Side-chain replacements in an antibody Fv modelled against methylmalonyl-CoA/ethylmalonyl-CoA epimerase

The Fv covered a surface of methylmalonyl-CoA/ethylmalonyl-CoA epimerase formed by a threonine-bearing loop, the strands beside it, an alanine-rich loop and one face of an acidic helix. All structures and binding effects described here were computed, and none was observed experimentally.

Target sequence: MIKVEVTMEILQVAQHADDLDRASAFYEMLLGGPPAACNTTAGVLYFNVGRSRLLLDAAAPSCTFSFLVDDVRQSIERMHTLGVEVVDEPHVVFTHTDDTLGPAGNDEWLALIRDSEGNTVGLISHEPRHDP

Starting Fv: VH: QVQLVQSGAEVKKPGASVKVSCKASGYNVNYLVINWVRQAPGQGLEWIGWISMLYGKAKYNEKFKGRVTMTRDTSISTAYMELSRLRSDDTAVYYCATGDPNVPRGLLYWGQGTLVTVSS VL: DIQMTQSPSSLSASVGDRVTITCKASQNIYNSLAWFQQKPGKAPKALIYSASSLYSGVPSRFSGSGSGTDFTLTISSLQPEDFATYYCQQDRSTPATFGQGTKLEIK

Computed backbone of the complex, before any changes:
């Protein structure tokens, strides 16, 4: 019997942005690079994020999602220095005892920030367990 | 392919309002973002704002905020632009314009224009 | 607002000439620039998006180049139907803004 693999990937996350210029400045700072495209006459701004893209859309509703980062504590220290609102300080939300939802042997750390548009955005990192 | 057809020419007195319509036909036209652009006689092009057909949300050039209102009716695929407290320097051809519904880049499709004349 | 300044304001040329029109933005707009052609009494016609990409059906004698603040529209061999006014338009920041136009006339 031959199995046909069907793969789905998250290609795009759409997020609300009232002011695309302000959103562009915020996400250039957060993601470390310029937008991939901007069309103010369509109300859209795009950033490439890994294999996916972030769409900032002046007409769309707000959503919630989290970025994977190397070290959420370091990221939040940077957010504080830059005056970004930190909604929730870094803390452990999950321990990966196997590979089902993330890399086994790691704690999953989460923090929440507020973007320039008022959206809540998650930052997640996987850290080796701190109490061996 | 998208076609945009606008309402006919209007003559108005100062202080009045005008409402120009833009009917879209073609594939996926209720997903379009409809822009409004005007051109005074012998002058260049000026962006007024846009409205999302899907969501009904509008964005205005701050120059016109307080005097312009954009609405839409998805049942007839029509966008509207209303400009109030008209002045003689509002005399212009008013265009609606949009991108491709599958590739929303730039202002590819334009209406034929609506001449609005404001005179006492 | 981002000011878009075109040069020259008008230009006389003959059929077959190579024509270059420039557009300067008052700040970085990356590649978010469009070019339009307009003939008297008609709506603008889109030629180029994203600084250098031609729309389908636009003759290959039209080309666009540039990024950042300095942009160029080139017509490689002018045809009788190319006599018109040309506008650049930035699509980077609200409000979208147009250059003042370049009128291309037959010599």
């Amino acid at each position: 019997m031959i199995k046909v693999e069907v793969t789905m990937e998250i290609l795009q996350v759409a997020q609300h942005a009232d002011d695309l210029d302000r959103a562009s400045a915020f996400y250039e700072m957060l993601l470390g690079g310029p937008p991939a495209a901007c069309n103010t006459t369509a109300g859209v701004l795009y950033f490439n994020v890994g294999r996916s893209r972030l769409l900032l859309d002046a007409a769309a509703p707000s959503c919630t999602f989290s970025f994977l980062v190397d070290d959420v504590r370091q990221s939040i220290e940077r957010m504080h220095t830059l005056g970004v609102e930190v909604v929730d300080e870094p803390h452990v939300v999950f321990t990966h005892t196997d590979d089902t939802l993330g890399p086994a042997g790691n704690d999953e750390w989460l923090a929440l920030i507020r973007d320039s548009e008022g959206n809540t955005v998650g930052l997640i990192s996987h850290e080796p367990r701190h109490d061996p | 392919q998208v076609q945009l057809v606008q309402s006919g020419a209007e003559v108005k007195k100062p202080g009045a309002s005008v409402k120009v319509s833009c009917k879209a036909s073609g594939y996926n036209v209720n997903y379009l973002v409809i822009n409004w652009v005007r051109q005074a006689p012998g002058q260049g092009l000026e962006w007024i704002g846009w409205i999302s057909m899907l969501y009904g949300k509008a964005k205005y050039n701050e120059k016109f905020k307080g005097r312009v209102t954009m609405t839409r009716d998805t049942s007839i695929s029509t966008a509207y632009m209303e400009l109030s407290r008209l002045r003689s320097d509002d005399t212009a051809v008013y265009y609606c314009a949009t991108g491709d519904p599958n590739v929303p880049r730039g202002l590819l499709y334009w209406g034929q224009g609506t001449l609005v004349t404001v005179s006492s | 607002d981002i000011q878009m300044t075109q040069s020259p304001s008008s230009l006389s040329a003959s059929v077959g000439d190579r024509v270059t029109i420039t557009c300067k933005a008052s700040q970085n707009i990356y590649n978010s620039l469009a070019w339009f052609q307009q003939k008297p009494g008609k709506a603008p016609k889109a030629l180029i998006y994203s600084a250098s990409s031609l729309y389908s059906g636009v003759p290959s004698r039209f080309s666009g180049s540039g990024s950042g603040t300095d942009f160029t529209l080139t017509i490689s061999s002018l045809q009788p139907e190319d006599f018109a006014t040309y506008y650049c338009q930035q699509d980077r920041s609200t409000p979208a803004t147009f250059g003042q136009g370049t009128k291309l006339e037959i010599k």

Heavy- and light-chain residues carry the prefixes H: and L: and are numbered sequentially along each chain; target residues have no prefix. Each variant was made from and compared with the baseline, the best design up to that point.

1. L:D91->Q + L:S93->Q + L:A96->T altered CDR-L3, where L:D91 hydrogen-bonded to N39, T40 and T41, L:S93 bonded to D21, and L:A96 grazed T40 and T41. The variant came out far behind in the prediction and could not be placed reliably. Three larger side chains may have crowded this loop in its starting surroundings, but none could be blamed individually.

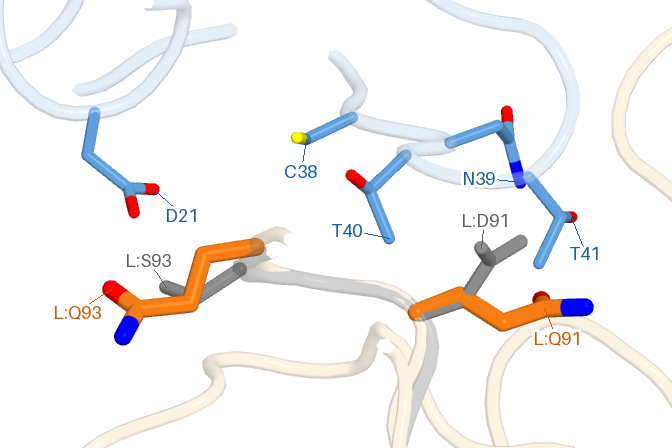
L:D91->Q and L:S93->Q laid onto the baseline pose near D21 and C38 to T41, with old side chains gray, new ones orange and target residues blue. Each close-up shows one of several predicted models, with close polar atoms joined by dashes; the text goes by what most predictions agree on, which may be fewer bonds.

2. H:N35->P + H:W50->Q + H:K59->S replaced residues that hydrogen-bonded to the backbone of T41, T40 and D18, respectively. H:W50, in CDR-H2, also lay against T41, G43, A58 and A59. The combination was predicted to destabilize the complex severely, leaving its geometry uncertain. Proline cannot donate a hydrogen bond, glutamine lacks a broad ring and serine has little reach, so each may have contributed.

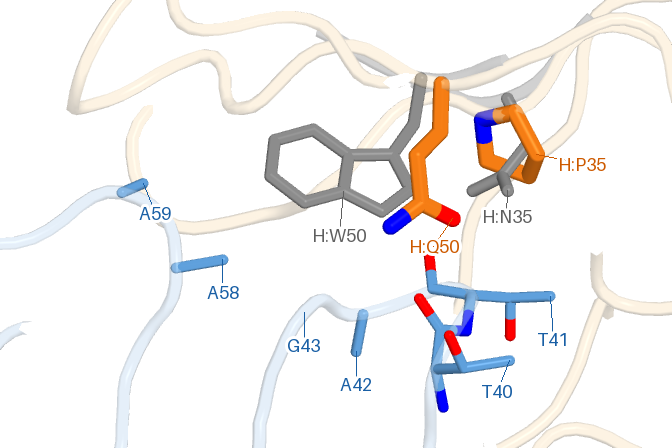
H:W50->Q and H:N35->P laid onto the baseline pose beside T40 to G43, A58 and A59.

3. L:S32->N + L:D91->E + L:T94->N changed the CDR-L1 partner of the C38 backbone, the aspartate bonded to N39 through T41, and a hydrogen-bond partner of T40. The prediction put this variant far behind, with no dependable binding mode. The replacements remained polar, which suggested that reach and shape mattered as well as polarity.

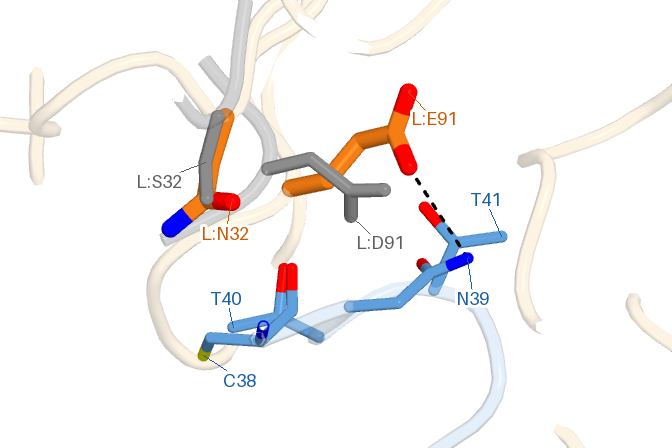
L:D91->E and L:S32->N beside C38 to T41.

4. In H:P104->I + L:Y30->R + L:D91->Q + L:T94->F, the CDR-H3 proline had only brushed N39 and A42, and the CDR-L1 tyrosine E28 and P34. L:D91 and L:T94 had both bonded to T40, and L:D91 also to N39 and T41. The variant came out ahead in the prediction and became the baseline. H:I104 rested on A37, and L:R30 formed a salt bridge with E28. L:Q91 and L:F94 kept main-chain bonds to T40 but lost the side-chain bonds, and H:K57 stopped packing against A58. The new charge pair and nonpolar contact plausibly outweighed these losses, although no replacement was isolated.

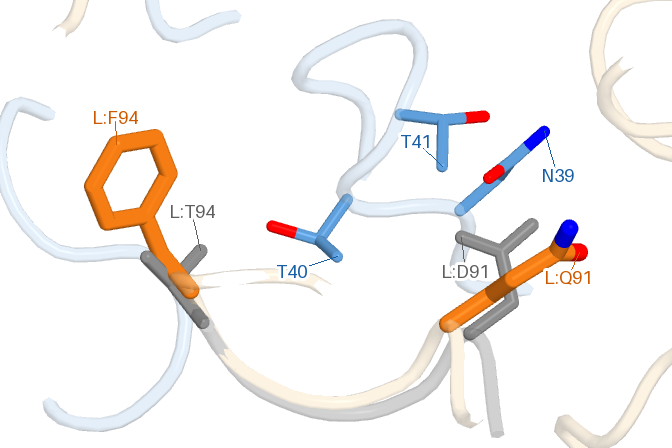
L:D91->Q and L:T94->F beside N39, T40 and T41.

5. H:V33->P + H:W50->H + H:V103->F + H:I104->N exchanged the CDR-H1 contact with A42, the tryptophan over the two target loops, a valine touching N39, A42 and V44, and the isoleucine on A37. Severe destabilization was predicted, and the Fv found no convincing position. Reshaping so much nonpolar surface probably spoiled the fit against these small target residues.

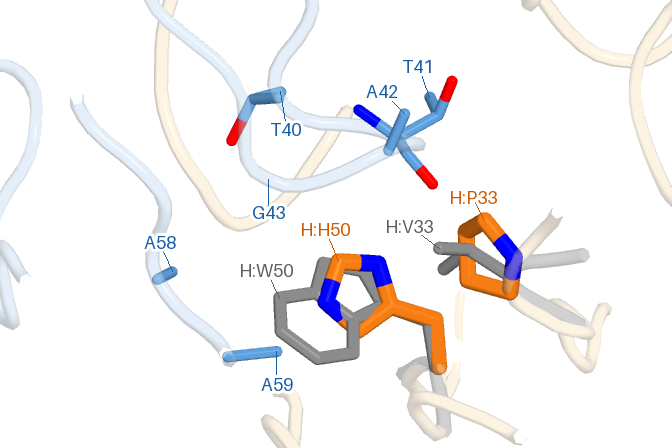
H:W50->H and H:V33->P laid onto the baseline pose near T40 to G43, A58 and A59.

6. H:W50->H + H:Y55->L + L:R30->Y + L:R92->L involved the same tryptophan, the tyrosine covering A59 to P61, and the arginines paired with E28 and D21. The variant fell far behind in the prediction, without a trustworthy arrangement. Neither tyrosine nor leucine can form a salt bridge, and the smaller CDR-H2 side chains probably covered less of the target.

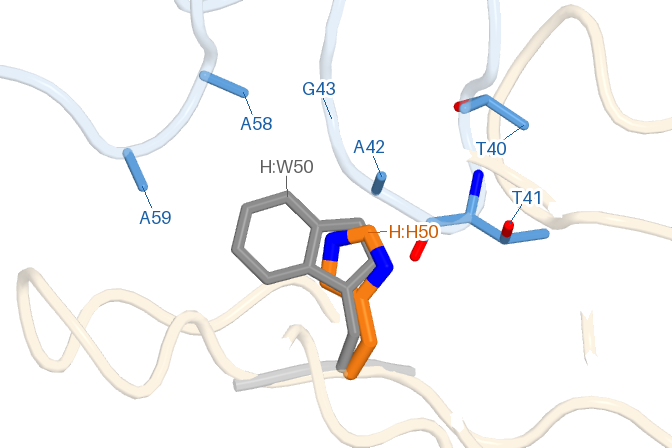
H:W50->H laid onto the baseline pose near T40 to G43, A58 and A59.

7. H:G99->V + H:N102->S + H:R105->S concerned CDR-H3, where the first two residues made no lasting contact and H:R105 skimmed N39. The variant came out behind in the prediction. H:V99 made only marginal contact with N39 and T41, H:S102 remained unengaged, and H:S105 still skimmed N39. The contacts did not explain the decline; altered loop conformation was one possibility.

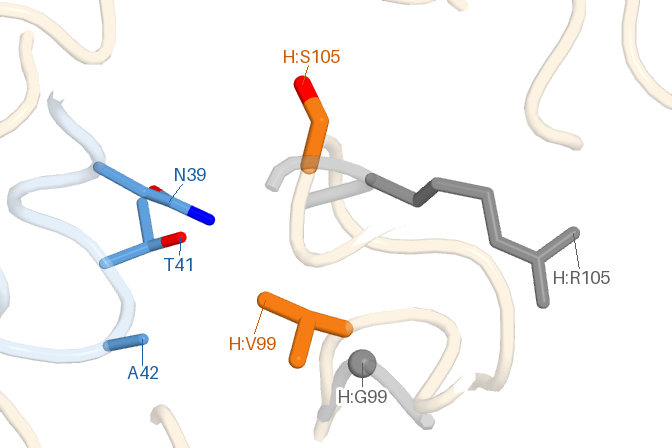
H:G99->V and H:R105->S near N39, T41 and A42.

8. L:A96->T alone enlarged a residue that lightly touched T40 and T41. It was predicted to stabilize the complex and was carried forward. The threonine's own contacts stayed light, while H:R105 gained a main-chain bond to N39 and H:K57 lost its bond to the A58 backbone. The benefit may have been indirect, through a small adjustment of neighbouring loops.

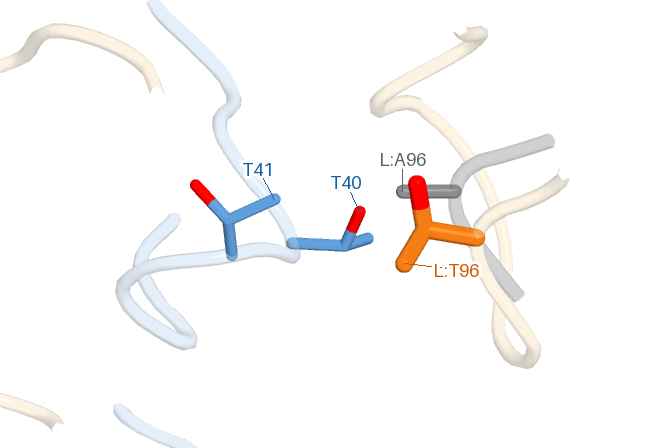
L:A96->T beside T40 and T41.

9. H:W50->Y substituted another aromatic residue for the tryptophan that bonded to the T40 backbone and lay across T41, G43, A58 and A59. This single replacement came out far behind in the prediction, and no reliable complex emerged. Aromatic character evidently did not suffice: the indole probably supplied both breadth and a well-placed NH donor. Its loss could also account for variants 2, 5 and 6.

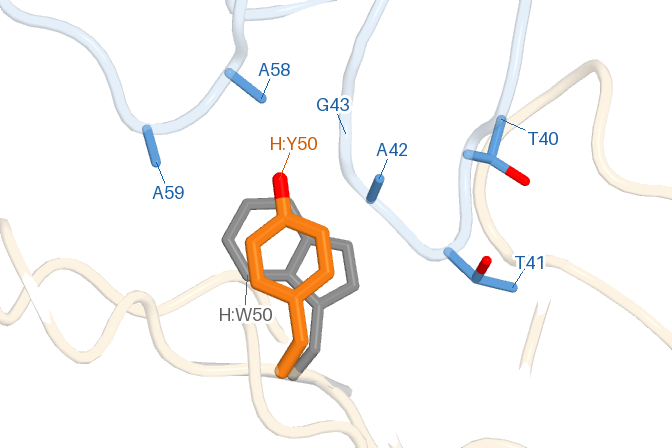
H:W50->Y beside T40 to G43, A58 and A59.

10. H:R105->S + L:S32->N + L:S93->Q replaced an arginine whose main chain bonded to N39, the serine bonded to the C38 backbone, and a serine by then only grazing D21 and T40. Predicted to stabilize the complex, all three entered the baseline. L:N32 kept the C38 bond and added packing, L:Q93 bonded to D21, and H:S105 touched the target loop lightly. H:G106 gained a main-chain bond to T41, L:Q91 bonded to N39 and L:R92 packed against D21, while H:V33 left A42. The longer amides may have reached their partners better. Notably, the baseline now held every replacement from variant 1, suggesting that their effects depended on the surrounding residues.

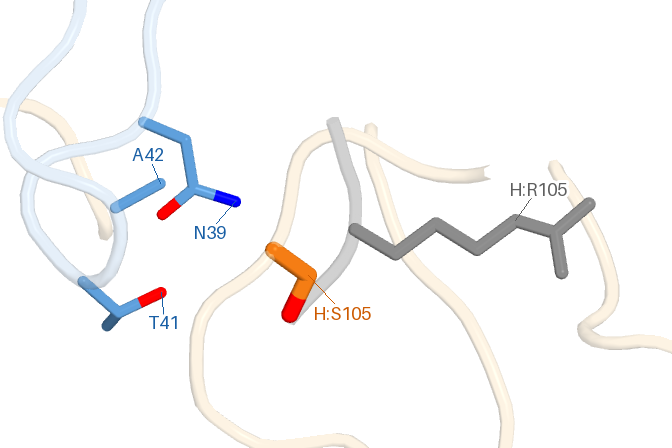
H:R105->S near N39, T41 and A42.

11. L:F94->N removed a ring that had come to rest against L20, T40 and A58. The prediction showed severe destabilization and no well-defined docking. Asparagine was probably too small and polar for this largely nonpolar patch, and may likewise have hurt variant 3.

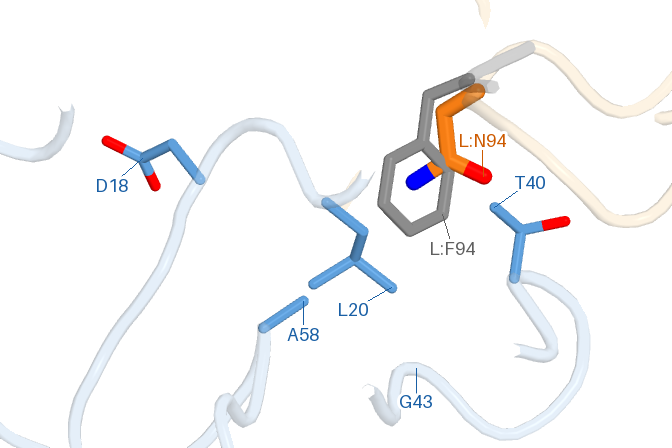
L:F94->N laid onto the baseline pose near L20, T40 and A58.

12. H:N35->I + H:Y55->L + H:S105->N + L:R30->Y altered the asparagine bonded to the T41 backbone, the tyrosine on A59 to P61, a lightly engaged serine and the partner of E28. The variant came out far behind in the prediction, its placement unresolved. Losing a hydrogen-bonding amide, an aromatic face and a salt bridge together was a likely cause.

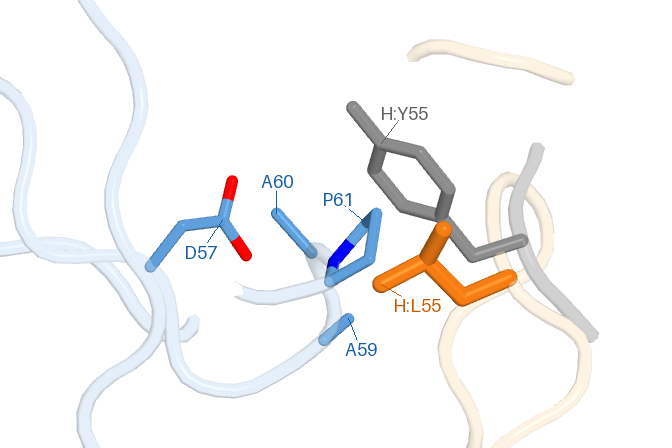
H:Y55->L laid onto the baseline pose near D57 and A59 to P61.

13. H:S105->R + L:Q91->E + L:F94->D + L:T96->A changed the same serine, the glutamine engaging N39 to T41, the ring on L20, T40 and A58, and a threonine now packed against T41. It was predicted to destabilize the complex greatly, and no credible orientation was found. Two new carboxylates may have been costly to bury against uncharged residues, particularly with D18 and D21 nearby.

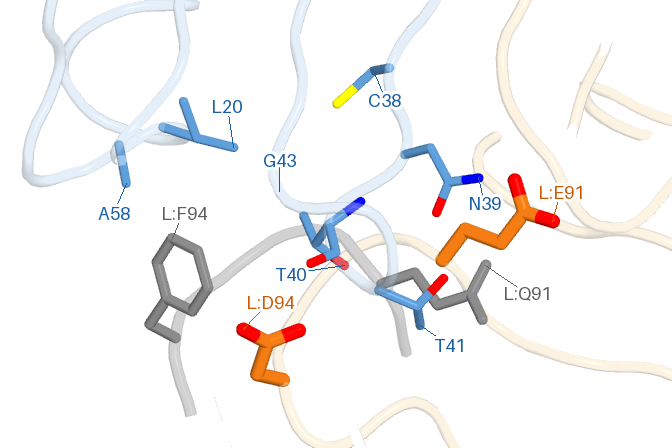
L:Q91->E and L:F94->D near L20, C38 to T41 and A58.

14. H:L107->F + L:R30->L + L:R92->Y replaced the CDR-H3 leucine on T41, the arginine paired with E28, and the arginine engaging D21 and S24. The prediction placed the variant far behind and left the interface undefined. As in variant 6, both positive charges facing the acidic helix were gone, and phenylalanine may also have crowded T41.

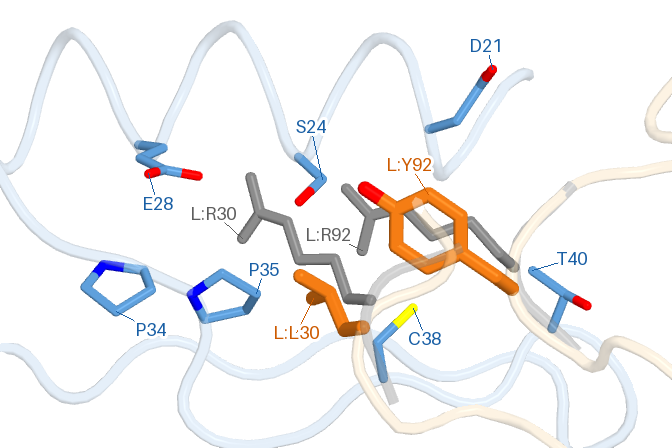
L:R92->Y and L:R30->L near D21, S24, E28 and C38.

15. L:R30->Y + L:Q91->E + L:F94->T returned two positions to their starting residues and made the third acidic. The outgoing residues had contacted E28, N39 to T41, and the L20 patch, respectively. Strong destabilization was predicted, with no settled binding geometry. The lost salt bridge and ring were plausible causes. Glutamate at L:91 appeared only in losing variants, but never alone, so its own effect remained uncertain.

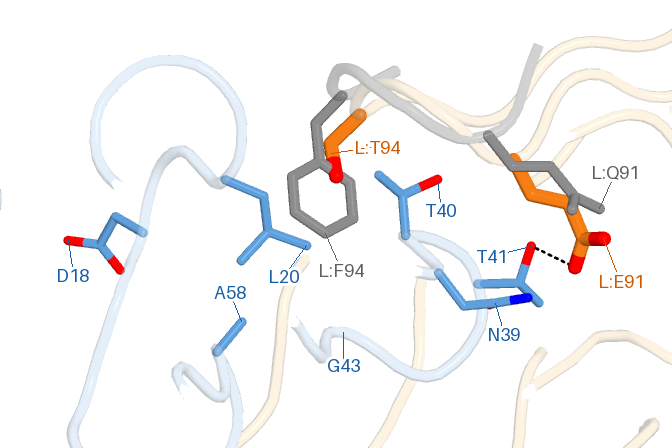
L:Q91->E and L:F94->T near L20, N39 to T41 and A58.

The best design was variant 10, carrying H:P104->I + H:R105->S + L:Y30->R + L:S32->N + L:D91->Q + L:S93->Q + L:T94->F + L:A96->T. It came out far ahead of the starting Fv in the prediction, with moderate confidence in its modelled interface.

Final Fv: VH: QVQLVQSGAEVKKPGASVKVSCKASGYNVNYLVINWVRQAPGQGLEWIGWISMLYGKAKYNEKFKGRVTMTRDTSISTAYMELSRLRSDDTAVYYCATGDPNVISGLLYWGQGTLVTVSS VL: DIQMTQSPSSLSASVGDRVTITCKASQNIRNNLAWFQQKPGKAPKALIYSASSLYSGVPSRFSGSGSGTDFTLTISSLQPEDFATYYCQQQRQFPTTFGQGTKLEIK

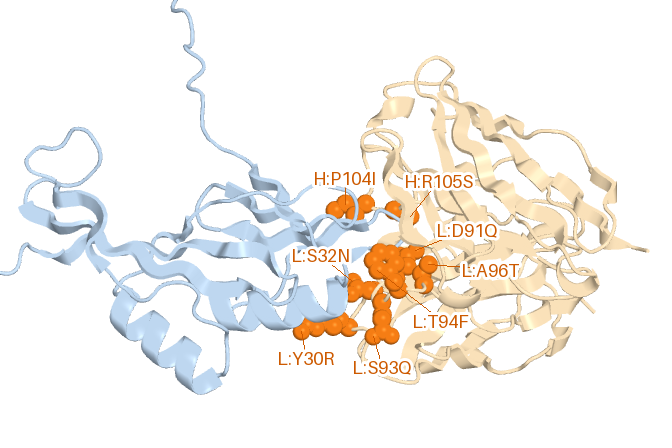
The whole final complex, with the target pale blue, the Fv pale orange and side chains that differ from the start as orange spheres.

The predictions favored a binder that enclosed C38 to T41 with hydrogen bonds, from amides at H:N35, L:N32 and L:Q91 and the main chain of H:I104 and H:G106, while H:L107 and L:T96 packed against T41. They favored large rings on the adjoining surface: H:W50 across T41, G43, A58 and A59, and L:F94 on L20, T40 and A58, both supported by single replacements. H:Y55 covered A59 to P61, and H:I104 ended against Y46. The acidic edge was matched by H:K57 at D18, L:R92 at D21 and L:R30 at E28, with further hydrogen bonds from H:K59 and L:Q93. The clearest things to avoid were replacing H:W50, even with tyrosine, and exchanging L:F94 for a small polar residue. Removing the light-chain arginines, replacing H:N35 or placing glutamate at L:91 was also disfavored, though only in combination with other changes.